Designing an antibody Fv against a TACK group plasmid stabilization system protein

The target, a plasmid stabilization system protein from the TACK group: MLAVKIHKSALKELNSLPTNMRSKILYACKSMTNDPFEGDVKPLTGLSGVFRKRVGDYRIAFSVNFAANEVLIIKIGKREKFYEEL

The starting Fv: VH: EVQLQQSGPGLVKPSQTLSLTCAISGDSMSKSVGYYNWIRQSPSRGLEWLGRTVPNIRNGNDYAVSVKSRITINPDTSKNQFSLQLNSVTPEDTAVYYCARRVLPSDSDNDPEIKIVWGQGTMVTVSS VL: QAVVTQPASVSGSPGQSITISCTGTSSDVGNLKYVSWYQQHPGKAPKLIIYEVSKRPSGISYRFSGSKSGNTASLTISGLQAEDEANYYCSSSSNMRSFGGGTKVTVL

A model of the two together, with the target as the first chain:
């Protein structure tokens, strides 16, 4: 089981979401303890070890470190704005 | 078309090591990110995940608690293969063994279809 | 070890619809958003027929459909045909780490 940690800035993004979307995003983050690659996940080009998971109109950027047994949630945002701010 | 072809002996004596190989054709292990699994099936235990490797990510191996003291899964990206080694087998290890692969999309499509492929299966009997 | 449960068997007549249930056994994994279904004929490897609850891979008949309600996912086979007689496995994920006990479908 991987430990899922949320970067301070991503936590602020999470807490600013509408209640139903926050619940879906939180569930998606918690599911990464079993499998970070579950769902609509792909590698981010140019960022080694960094991935994005799509949840509706939102994207979750995260890194996976199997050696440290850890997933770090880096960013949460909508579609095009998400990619612009990376 | 991606295919997984299994090889290895079907009869193993108790206390010996079970060794199987899964060869991938139609795609490259070194260019994809994904899980490369070994799963076994018996009447008493059903489908049982044994472990996986993630060849392009360091320390990407994970094993089921029930076998983790006896199992090794090794990727060989130069041969486009991955192997299973299960030590100290008993008759309870008798099963059909499958390799199976799930890979992430590598580019282009924002609405990717999941890619899961299984090998043909190898019946392994552990008996004197 | 399975985190979901399935009935041991389901039967139906040709042309009918049947439904196989897949119920989560823990509230911590009770959201079945990533449920997948596999079909296995005797002597063959399992084949993915449904993923993420209701998505159908290319080449899978539209007669197979999936849904969920609460902590129960369902596979429905409409227009039942003889070749649908097989074992069907659900999993709470597509990572192949855990499977239900399987359901034998018999076509009468």
């Amino acid at each position: 089981m991987l430990a899922v940690k949320i970067h301070k800035s991503a936590l602020k993004e999470l807490n600013s979401l509408p209640t139903n979307m926050r619940s879906k995003i939180l569930y998606a983050c918690k599911s990464m303890t079993n499998d970070p690659f579950e769902g609509d996940v792909k590698p981010l080009t140019g960022l080694s070890g960094v991935f994005r998971k799509r949840v509706g109109d939102y994207r979750i950027a995260f890194s996976v470190n199997f050696a440290a047994n850890e997933v770090l949630i880096i960013k949460i945002g909508k579609r095009e704005k998400f990619y612009e701010e990376l | 078309e991606v295919q997984l072809q299994q090889s290895g002996p079907g009869l193993v004596k108790p206390s010996q090591t079970l060794s199987l190989t899964c060869a991938i054709s139609g795609d490259s292990m070194s260019k994809s990110v994904g899980y490369y699994n070994w799963i076994r099936q018996s009447p008493s235990r059903g489908l049982e995940w044994l472990g996986r490797t993630v060849p392009n990510i360091r320390n990407g191996n994970d094993y089921a608690v029930s076998v983790k003291s006896r199992i090794t899964i090794n990727p060989d990206t130069s041969k486009n293969q991955f192997s299973l080694q299960l030590n100290s087998v008993t008759p309870e290890d008798t099963a059909v063994y499958y390799c199976a692969r799930r890979v992430l999309p590598s580019d282009s499509d924002n609405d990717p279809e999941i890619k899961i492929v299984w090998g043909q299966g190898t019946m392994v009997t552990v008996s004197s | 070890q399975a985190v979901v449960t399935q009935p041991a068997s389901v039967s139906g007549s040709p042309g009918q619809s049947i439904t196989i249930s897949c119920t989560g056994t823990s509230s911590d994994v009770g959201n079945l958003k990533y449920v997948s279904w596999y079909q296995q004929h005797p002597g063959k490897a399992p084949k993915l027929i449904i993923y993420e609850v209701s998505k159908r891979p290319s080449g899978i008949s539209y007669r197979f459909s999936g849904s969920k309600s609460g902590n129960t996912a369902s596979l429905t086979i409409s227009g039942l045909q003889a070749e649908d007689e097989a074992n069907y496995y659900c999993s709470s994920s597509s990572n192949m780490r855990s499977f239900g006990g399987g359901t034998k479908v018999t076509v009468l």

The site centers on the target loop from D35 to D40, the strand carrying V41, K42 and P43, and nearby F51 and F66. In the starting design, VH V33 and VH L104 rest against F37 and F51, and VH R102 hydrogen-bonds to the F37 backbone. VL meets Y27, D35, E38 and G39.

Binder residues carry VH or VL, and target residues have no prefix. Numbering runs sequentially along each chain, without an antibody scheme. All structures and outcomes here are computed predictions, and no binding has been measured. Each candidate is compared with the baseline, the best design up to that point.

1. VH G60 in CDR-H2 grazes F66, while VH D111 in CDR-H3 has no lasting contact. True or false: VH G60S with VH D111P would cost the binder some binding. False; binding is predicted to be retained, and the baseline stays. The serine settles against F66, VH I57 reaches F51, and VH D107 forms a salt bridge with K42, yet these additions bring no clear benefit.

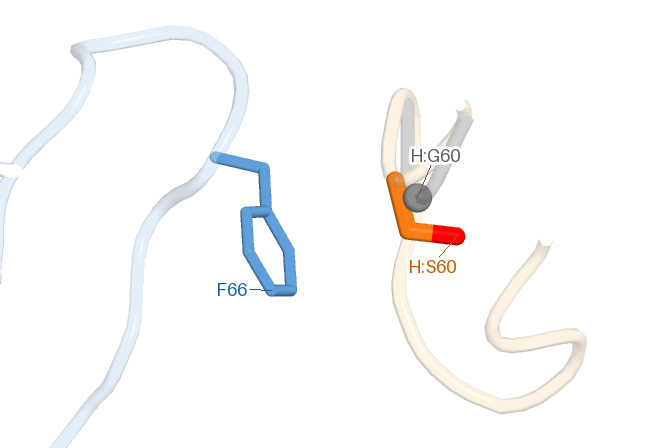
VH G60S beside target F66, with the old residue in gray, the new one in orange and the target in blue. Here and below, any dashes link polar atoms that lie close in one sampled model; the text follows the consensus of the predictions, so the two can differ.

2. VH I57 leans on F66, and VL G30 in CDR-L1 does not engage the target. Does VH I57T with VL G30R improve binding? Yes, in the prediction, and both mutations are carried forward. The threonine still meets F66, while the arginine takes over from VL N31 in packing against Y27. A long, positive side chain suits an aromatic ring, which may explain the gain, though either mutation could contribute.

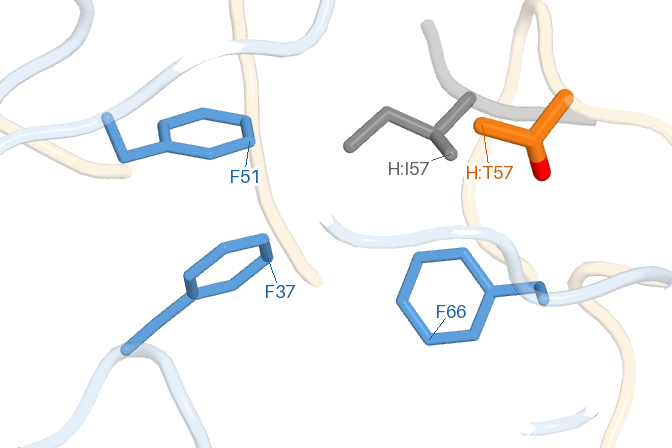
VH I57T with target F37, F51 and F66.

3. VH P105 rests against K42, and VL S93 in CDR-L3 brushes E38. True or false: VH P105G with VL S93G would boost affinity. False; predicted affinity falls sharply, and neither mutation is kept. The binder can no longer be placed reliably, so its contacts cannot be read. Glycine adds backbone freedom and may loosen these loops too much.

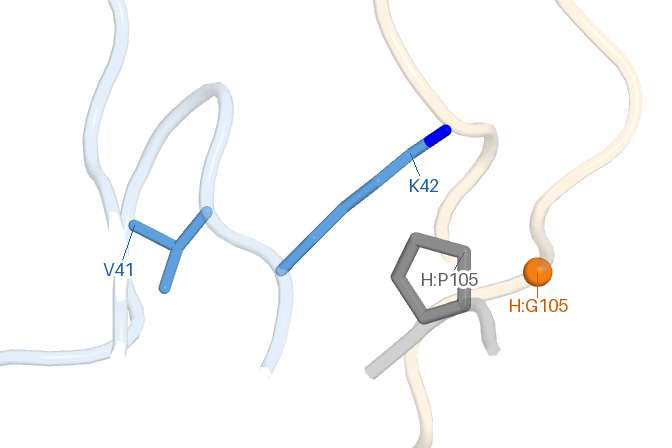
VH P105G, laid onto the earlier design's pose, with target V41 and K42.

4. VL S93 lies at the edge of E38, and VL S94 hydrogen-bonds to that glutamate through backbone and side chain. Would VL S93Q with VL S94T strengthen the grip? No, the modelled grip is far weaker, so the baseline stands. The threonine preserves the serine's bonds, the glutamine packs against E38, and the VL N95 backbone bonds to it too, while VH D107 loses a hydrogen bond to T45. These contacts do not explain so large a drop.

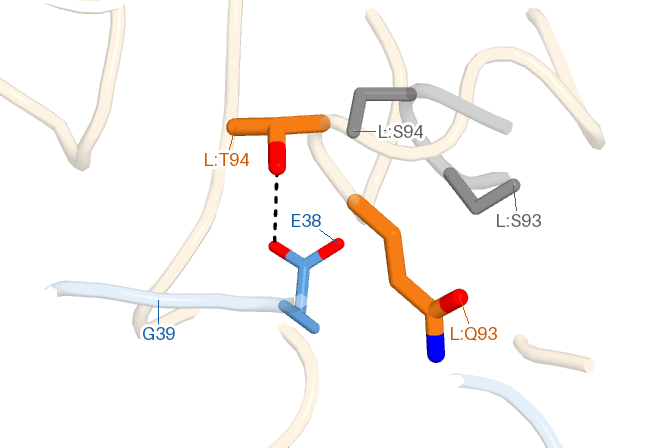
VL S93Q and VL S94T with target E38 and G39.

5. VH D107 touches and hydrogen-bonds to T45, whereas VH N110 has no stable partner on the target. Is the candidate with VH D107E and VH N110D worse at binding than the baseline? No, it is predicted to be better, and it becomes the baseline. The glutamate lies against T45 without the hydrogen bond, and the aspartate stays out of contact. Extra negative charge in a loop near K42 might help, but the contacts show no clear cause.

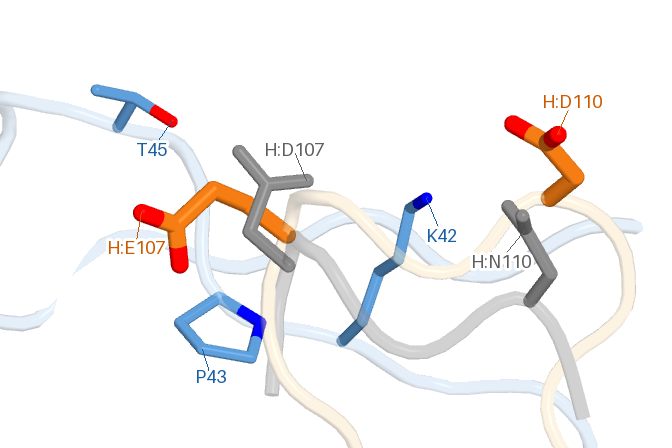
VH D107E and VH N110D with target K42, P43 and T45.

6. VL Y34 covers E38 and G39 and hydrogen-bonds to K53, while VL S92 just reaches E38. True or false: relative to the baseline, VL Y34F with VL S92I would favor binding. False; the pair is predicted to disfavor it strongly and is dropped. Phenylalanine keeps the packing but lacks the hydroxyl for K53. The isoleucine makes no steady contact, and VH R58 loses its backbone bond with A67. The missing hydroxyl, the added bulk at VL 92, or both may be responsible.

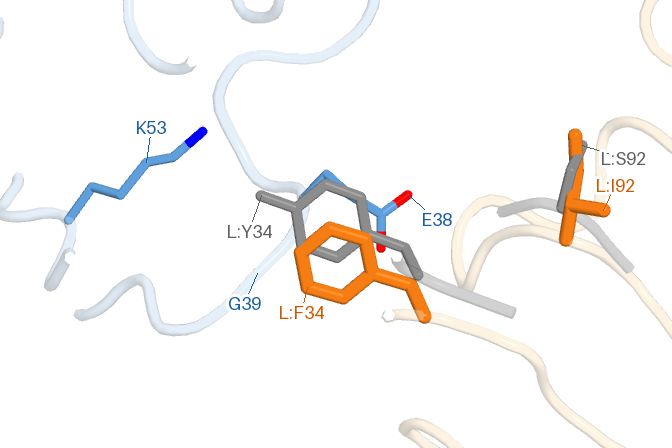
VL Y34F and VL S92I with target E38, G39 and K53.

7. VH S106 skims K42, and VL R30 lies against Y27. True or false: VH S106P with VL R30K would sacrifice some binding. False; computed binding holds about level, and the baseline is unchanged. Lysine still meets Y27, suggesting that it can stand in for arginine. The pose shifts: VH V33 moves from F37 to P43, VH Y35 releases D35, VH R52 forms a salt bridge with D35, and VH N59 pairs backbones with F66. The gains and losses may cancel.

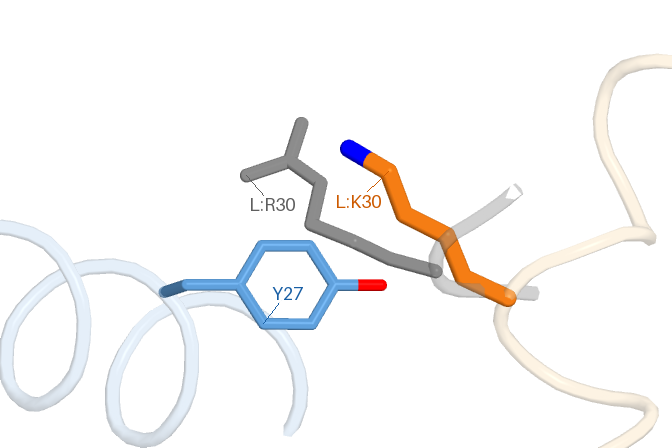
VL R30K beside target Y27.

8. VH D109 has only glancing contact with K42, as does VL S92 with E38. Does VH D109P with VL S92D improve binding? No, predicted binding is much worse, and both are discarded. No dependable pose emerges. An aspartate near E38 could repel it, and proline could distort CDR-H3, but both ideas are conjecture.

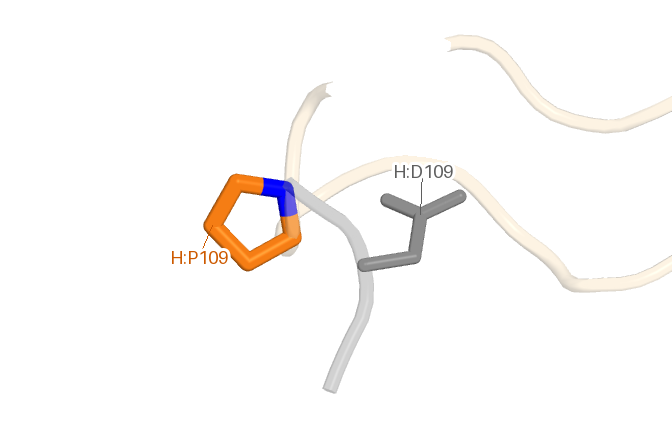
VH D109P, with no target residue near enough to draw.

9. VH Y35 in CDR-H1 hydrogen-bonds to target D35 and presses against D35 and F37, while VH P112 makes no regular contact. True or false: VH Y35L with VH P112N would raise affinity. True, predicted affinity goes up, and this is the new baseline. Leucine keeps the F37 contact, VH R52 forms a salt bridge with D35, and the asparagine hydrogen-bonds to K42. VH V33 moves from F37 to P43, VH V54 moves from F66 to F37, and VH T57 leaves F66. The smaller side chain at VH 35 may let the interface reseat, though the K42 bond could matter as much.

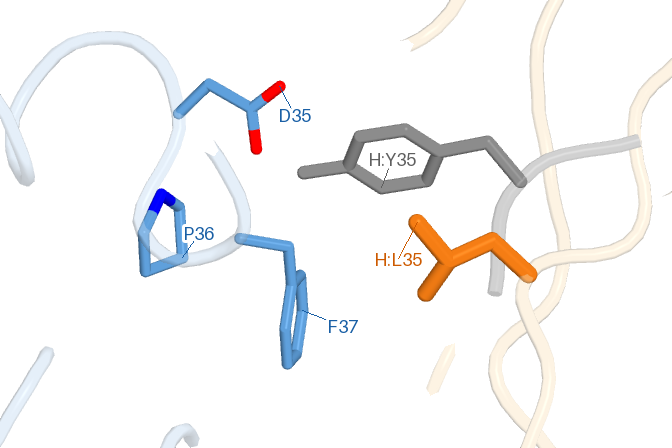
VH Y35L with target D35, P36 and F37.

10. VH L35 sits against F37, and VH S106 only brushes K42. Would VH L35Q with VH S106K tighten the binder's hold? No, modelled binding stays roughly where it is, and so does the baseline. The glutamine scarcely reaches F37, and the lysine scarcely reaches K42. VH T57 picks up F37 and F66, and VH R58 pairs backbones with V64, perhaps making up for the leucine.

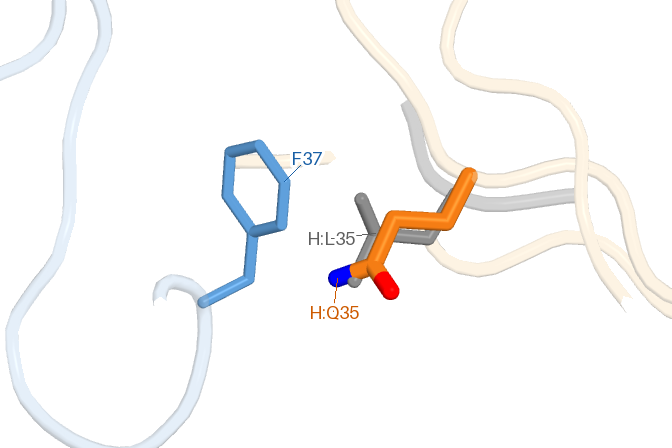
VH L35Q beside target F37.

11. VH L35 contacts F37, and VH T57 now rests on F51. Does the candidate with VH L35F and VH T57E bind worse than the baseline? Yes, it is predicted to be worse and is set aside. Phenylalanine still meets F37, but the glutamate has no steady contact. VH N59 leaves A67, VH L104 gains P43, and VH E107 trades a hydrogen bond to Y83 for one to T45. A charge probably suits the nonpolar F51 surface poorly, although the larger ring at VH 35 may also cost something.

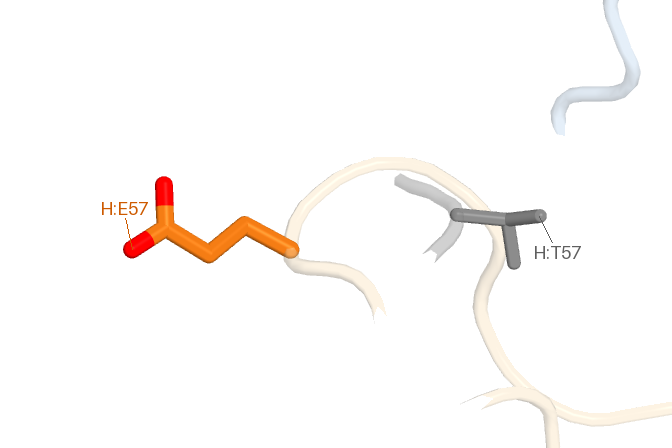
VH T57E, with the old binder laid onto the new pose and no target residue near enough to draw.

12. VH L35 touches F37, VH R58 touches N65 and pairs backbones with F66, and VH N112 bonds to K42. True or false: VH L35Y, VH R58P and VH N112S together would favor binding over the baseline. False; they are predicted to disfavor it, and none is kept. Tyrosine regains its bond to D35, the proline's backbone bonds to A67, and the serine bonds to D40. The VH R52 salt bridge disappears as VH V33 returns to F37 and VH V54 and VH T57 return to F66. Undoing the rearrangement of candidate 9 plausibly explains the loss.

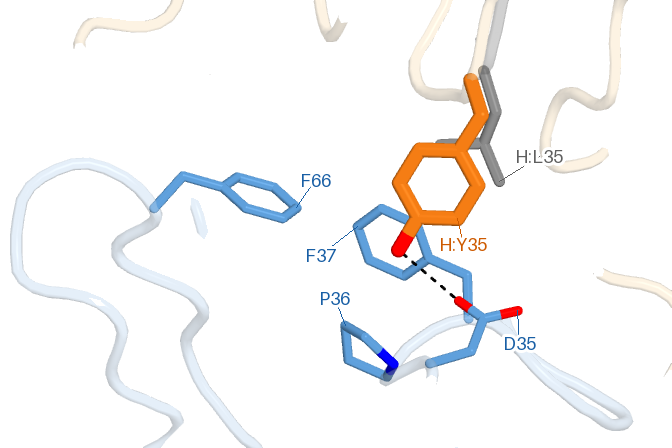
VH L35Y with target D35, P36, F37 and F66, the old binder laid onto the new pose.

13. VH N59 lies against A67, and VL R30 against Y27. True or false: VH N59F with VL R30L would cost some binding. True, binding is lost in the prediction, and the baseline remains. Phenylalanine meets N65 and makes backbone bonds with F66 and A67, while leucine touches Y27 and bonds to it through the backbone. The contacts give no evident reason, though both mutations replace polar side chains with nonpolar ones.

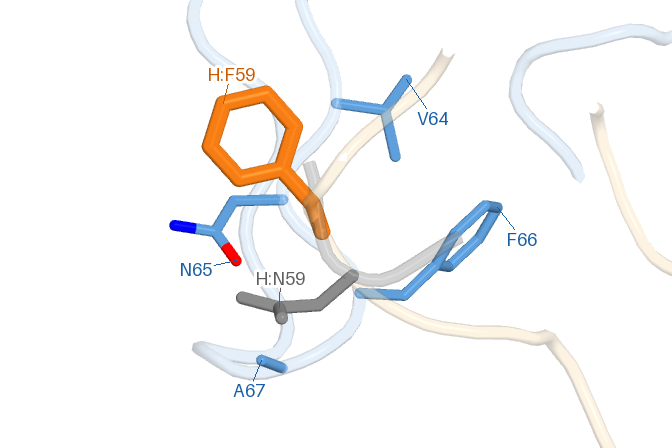
VH N59F with target V64, N65, F66 and A67.

14. VH N56 grazes G49 and F51, and VH P105 leans on K42. Does VH N56S with VH P105Y improve binding? No, the computed effect is roughly neutral, and neither is adopted. The serine keeps the same faint contacts, and the tyrosine just reaches P43. VH S106 and the VH S108 backbone replace VH N112 in bonding to K42, VH E107 leaves Y83, and VH T57 gains F66. CDR-H3 seems able to hold K42 in more than one way.

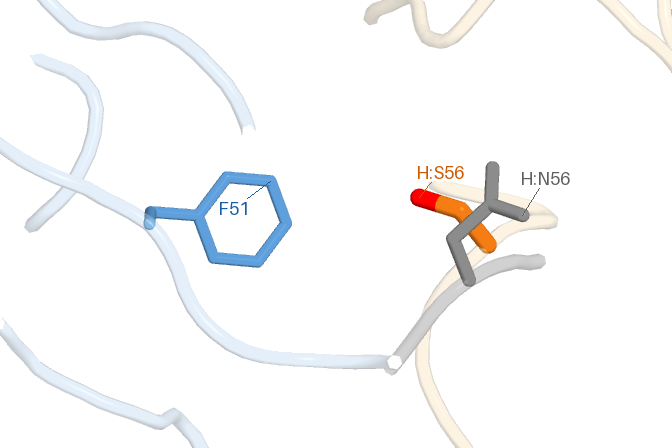
VH N56S beside target F51.

15. VH D109 skims K42, VH E113 has no lasting contact, and VL S94 hydrogen-bonds to E38. True or false: VH D109S, VH E113K and VL S94P together would boost affinity. True, expected affinity rises, and all three enter the baseline. The VH S109 backbone bonds to K42, the new lysine stays out of contact, and the proline packs against E38 without the former hydrogen bonds. VH N56 gains a backbone bond to S48, VH N59 bonds to N65, VH T57 moves from F51 to G49, and VH V33 leaves F51. Proline may steady CDR-L3, and a less acidic CDR-H3 may sit better, but the effects cannot be separated.

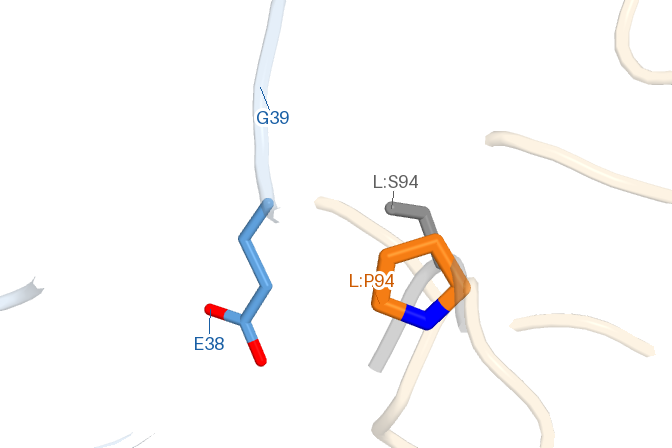
VL S94P with target E38 and G39.

16. VH G60 brushes F66, while VL R97 lies against D35, forms a salt bridge with it and bonds to the N34 backbone. Would VH G60M with VL R97F strengthen the grip? No, the predicted grip weakens greatly, and the pair is rejected. Methionine nestles among F37, F51, V64 and F66, but phenylalanine keeps only the packing against D35. Losing the arginine's polar bonds likely outweighs the added packing, although methionine could also crowd the site.

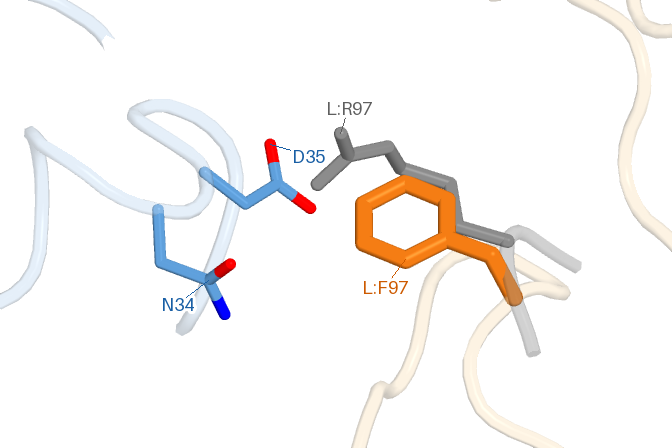
VL R97F with target N34 and D35.

17. VH N59 bonds to N65 and the F66 backbone and touches A67. VH E107 touches L44 and bonds to T45, and VL N95 bonds to D35 and the F37 backbone. Is the candidate with VH N59V, VH E107M and VL N95M worse than the baseline? Yes, it is predicted to bind worse and is not kept. Valine retains the backbone bond and meets F37, F51, V64 and F66. VH M107 lies against target K42, L44, R52 and Y83, and the VL M95 backbone bonds to E38. Elsewhere, VL P94 gains D35, while other CDR-H2 residues release F37, S48 and G49. Nonpolar packing apparently fails to repay the lost hydrogen bonds.

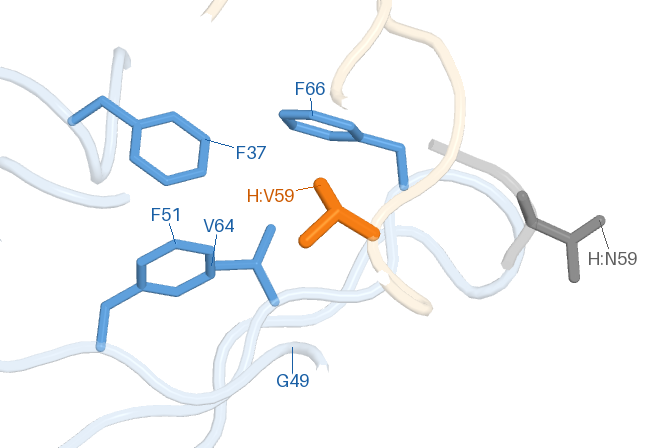
VH N59V with target F37, G49, F51, V64 and F66, the old binder laid onto the new pose.

The best design overall is candidate 15, which has a confidently modelled interface and is predicted to bind far better than the start. It carries Y35L, I57T, D107E, D109S, N110D, P112N and E113K in VH, and G30R and S94P in VL.

Its sequence: VH: EVQLQQSGPGLVKPSQTLSLTCAISGDSMSKSVGLYNWIRQSPSRGLEWLGRTVPNTRNGNDYAVSVKSRITINPDTSKNQFSLQLNSVTPEDTAVYYCARRVLPSESSDDNKIKIVWGQGTMVTVSS VL: QAVVTQPASVSGSPGQSITISCTGTSSDVRNLKYVSWYQQHPGKAPKLIIYEVSKRPSGISYRFSGSKSGNTASLTISGLQAEDEANYYCSSSPNMRSFGGGTKVTVL

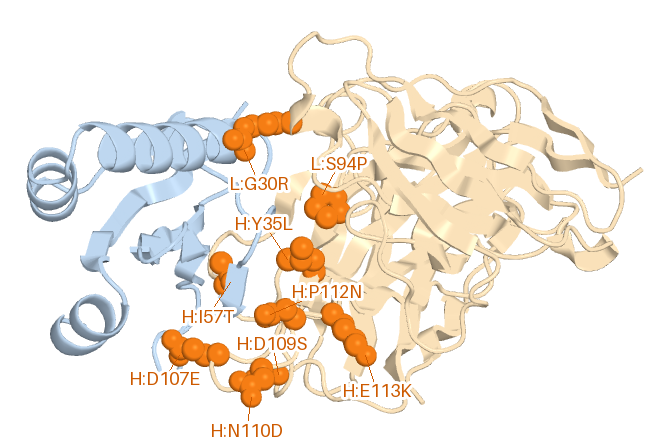
The whole final complex, with the target in pale blue, the binder in pale orange and side chains that differ from the start as orange spheres.

The predictions favor a nonpolar center ringed by polar partners, though mutations always come in groups, so each position's role is an inference. Modest aliphatic side chains form the center, with VH L35 and VH V54 on F37, VH V33 on P43, and VH L104 on P43 and F51. Glutamine also appears tolerated at VH 35.

Around this center, D35 takes positive charge from VH R52 and VL R97 and a hydrogen bond from VL N95, while VH R102 holds the F37 backbone. VL Y34 and VL P94 cover E38, and Y27 suits arginine or lysine at VL 30. In CDR-H3, VH P105, VH S109 and VH N112 surround K42, and VH E107 hydrogen-bonds to T45. CDR-H2 does best with small, neutral polar residues, VH T57 by G49 and VH N59 by N65.

The predictions argue against trading polar partners for nonpolar bulk at VH 59, VH 107, VL 30, VL 95 or VL 97, or removing the hydroxyl of VL Y34. They also caution against replacing the serines at VL 92 and VL 93, since every candidate that does so fares far worse. An aromatic ring at VH 35, an acid at VH 57, glycine at VH 105 and proline at VH 109 likewise accompany weaker predicted binding.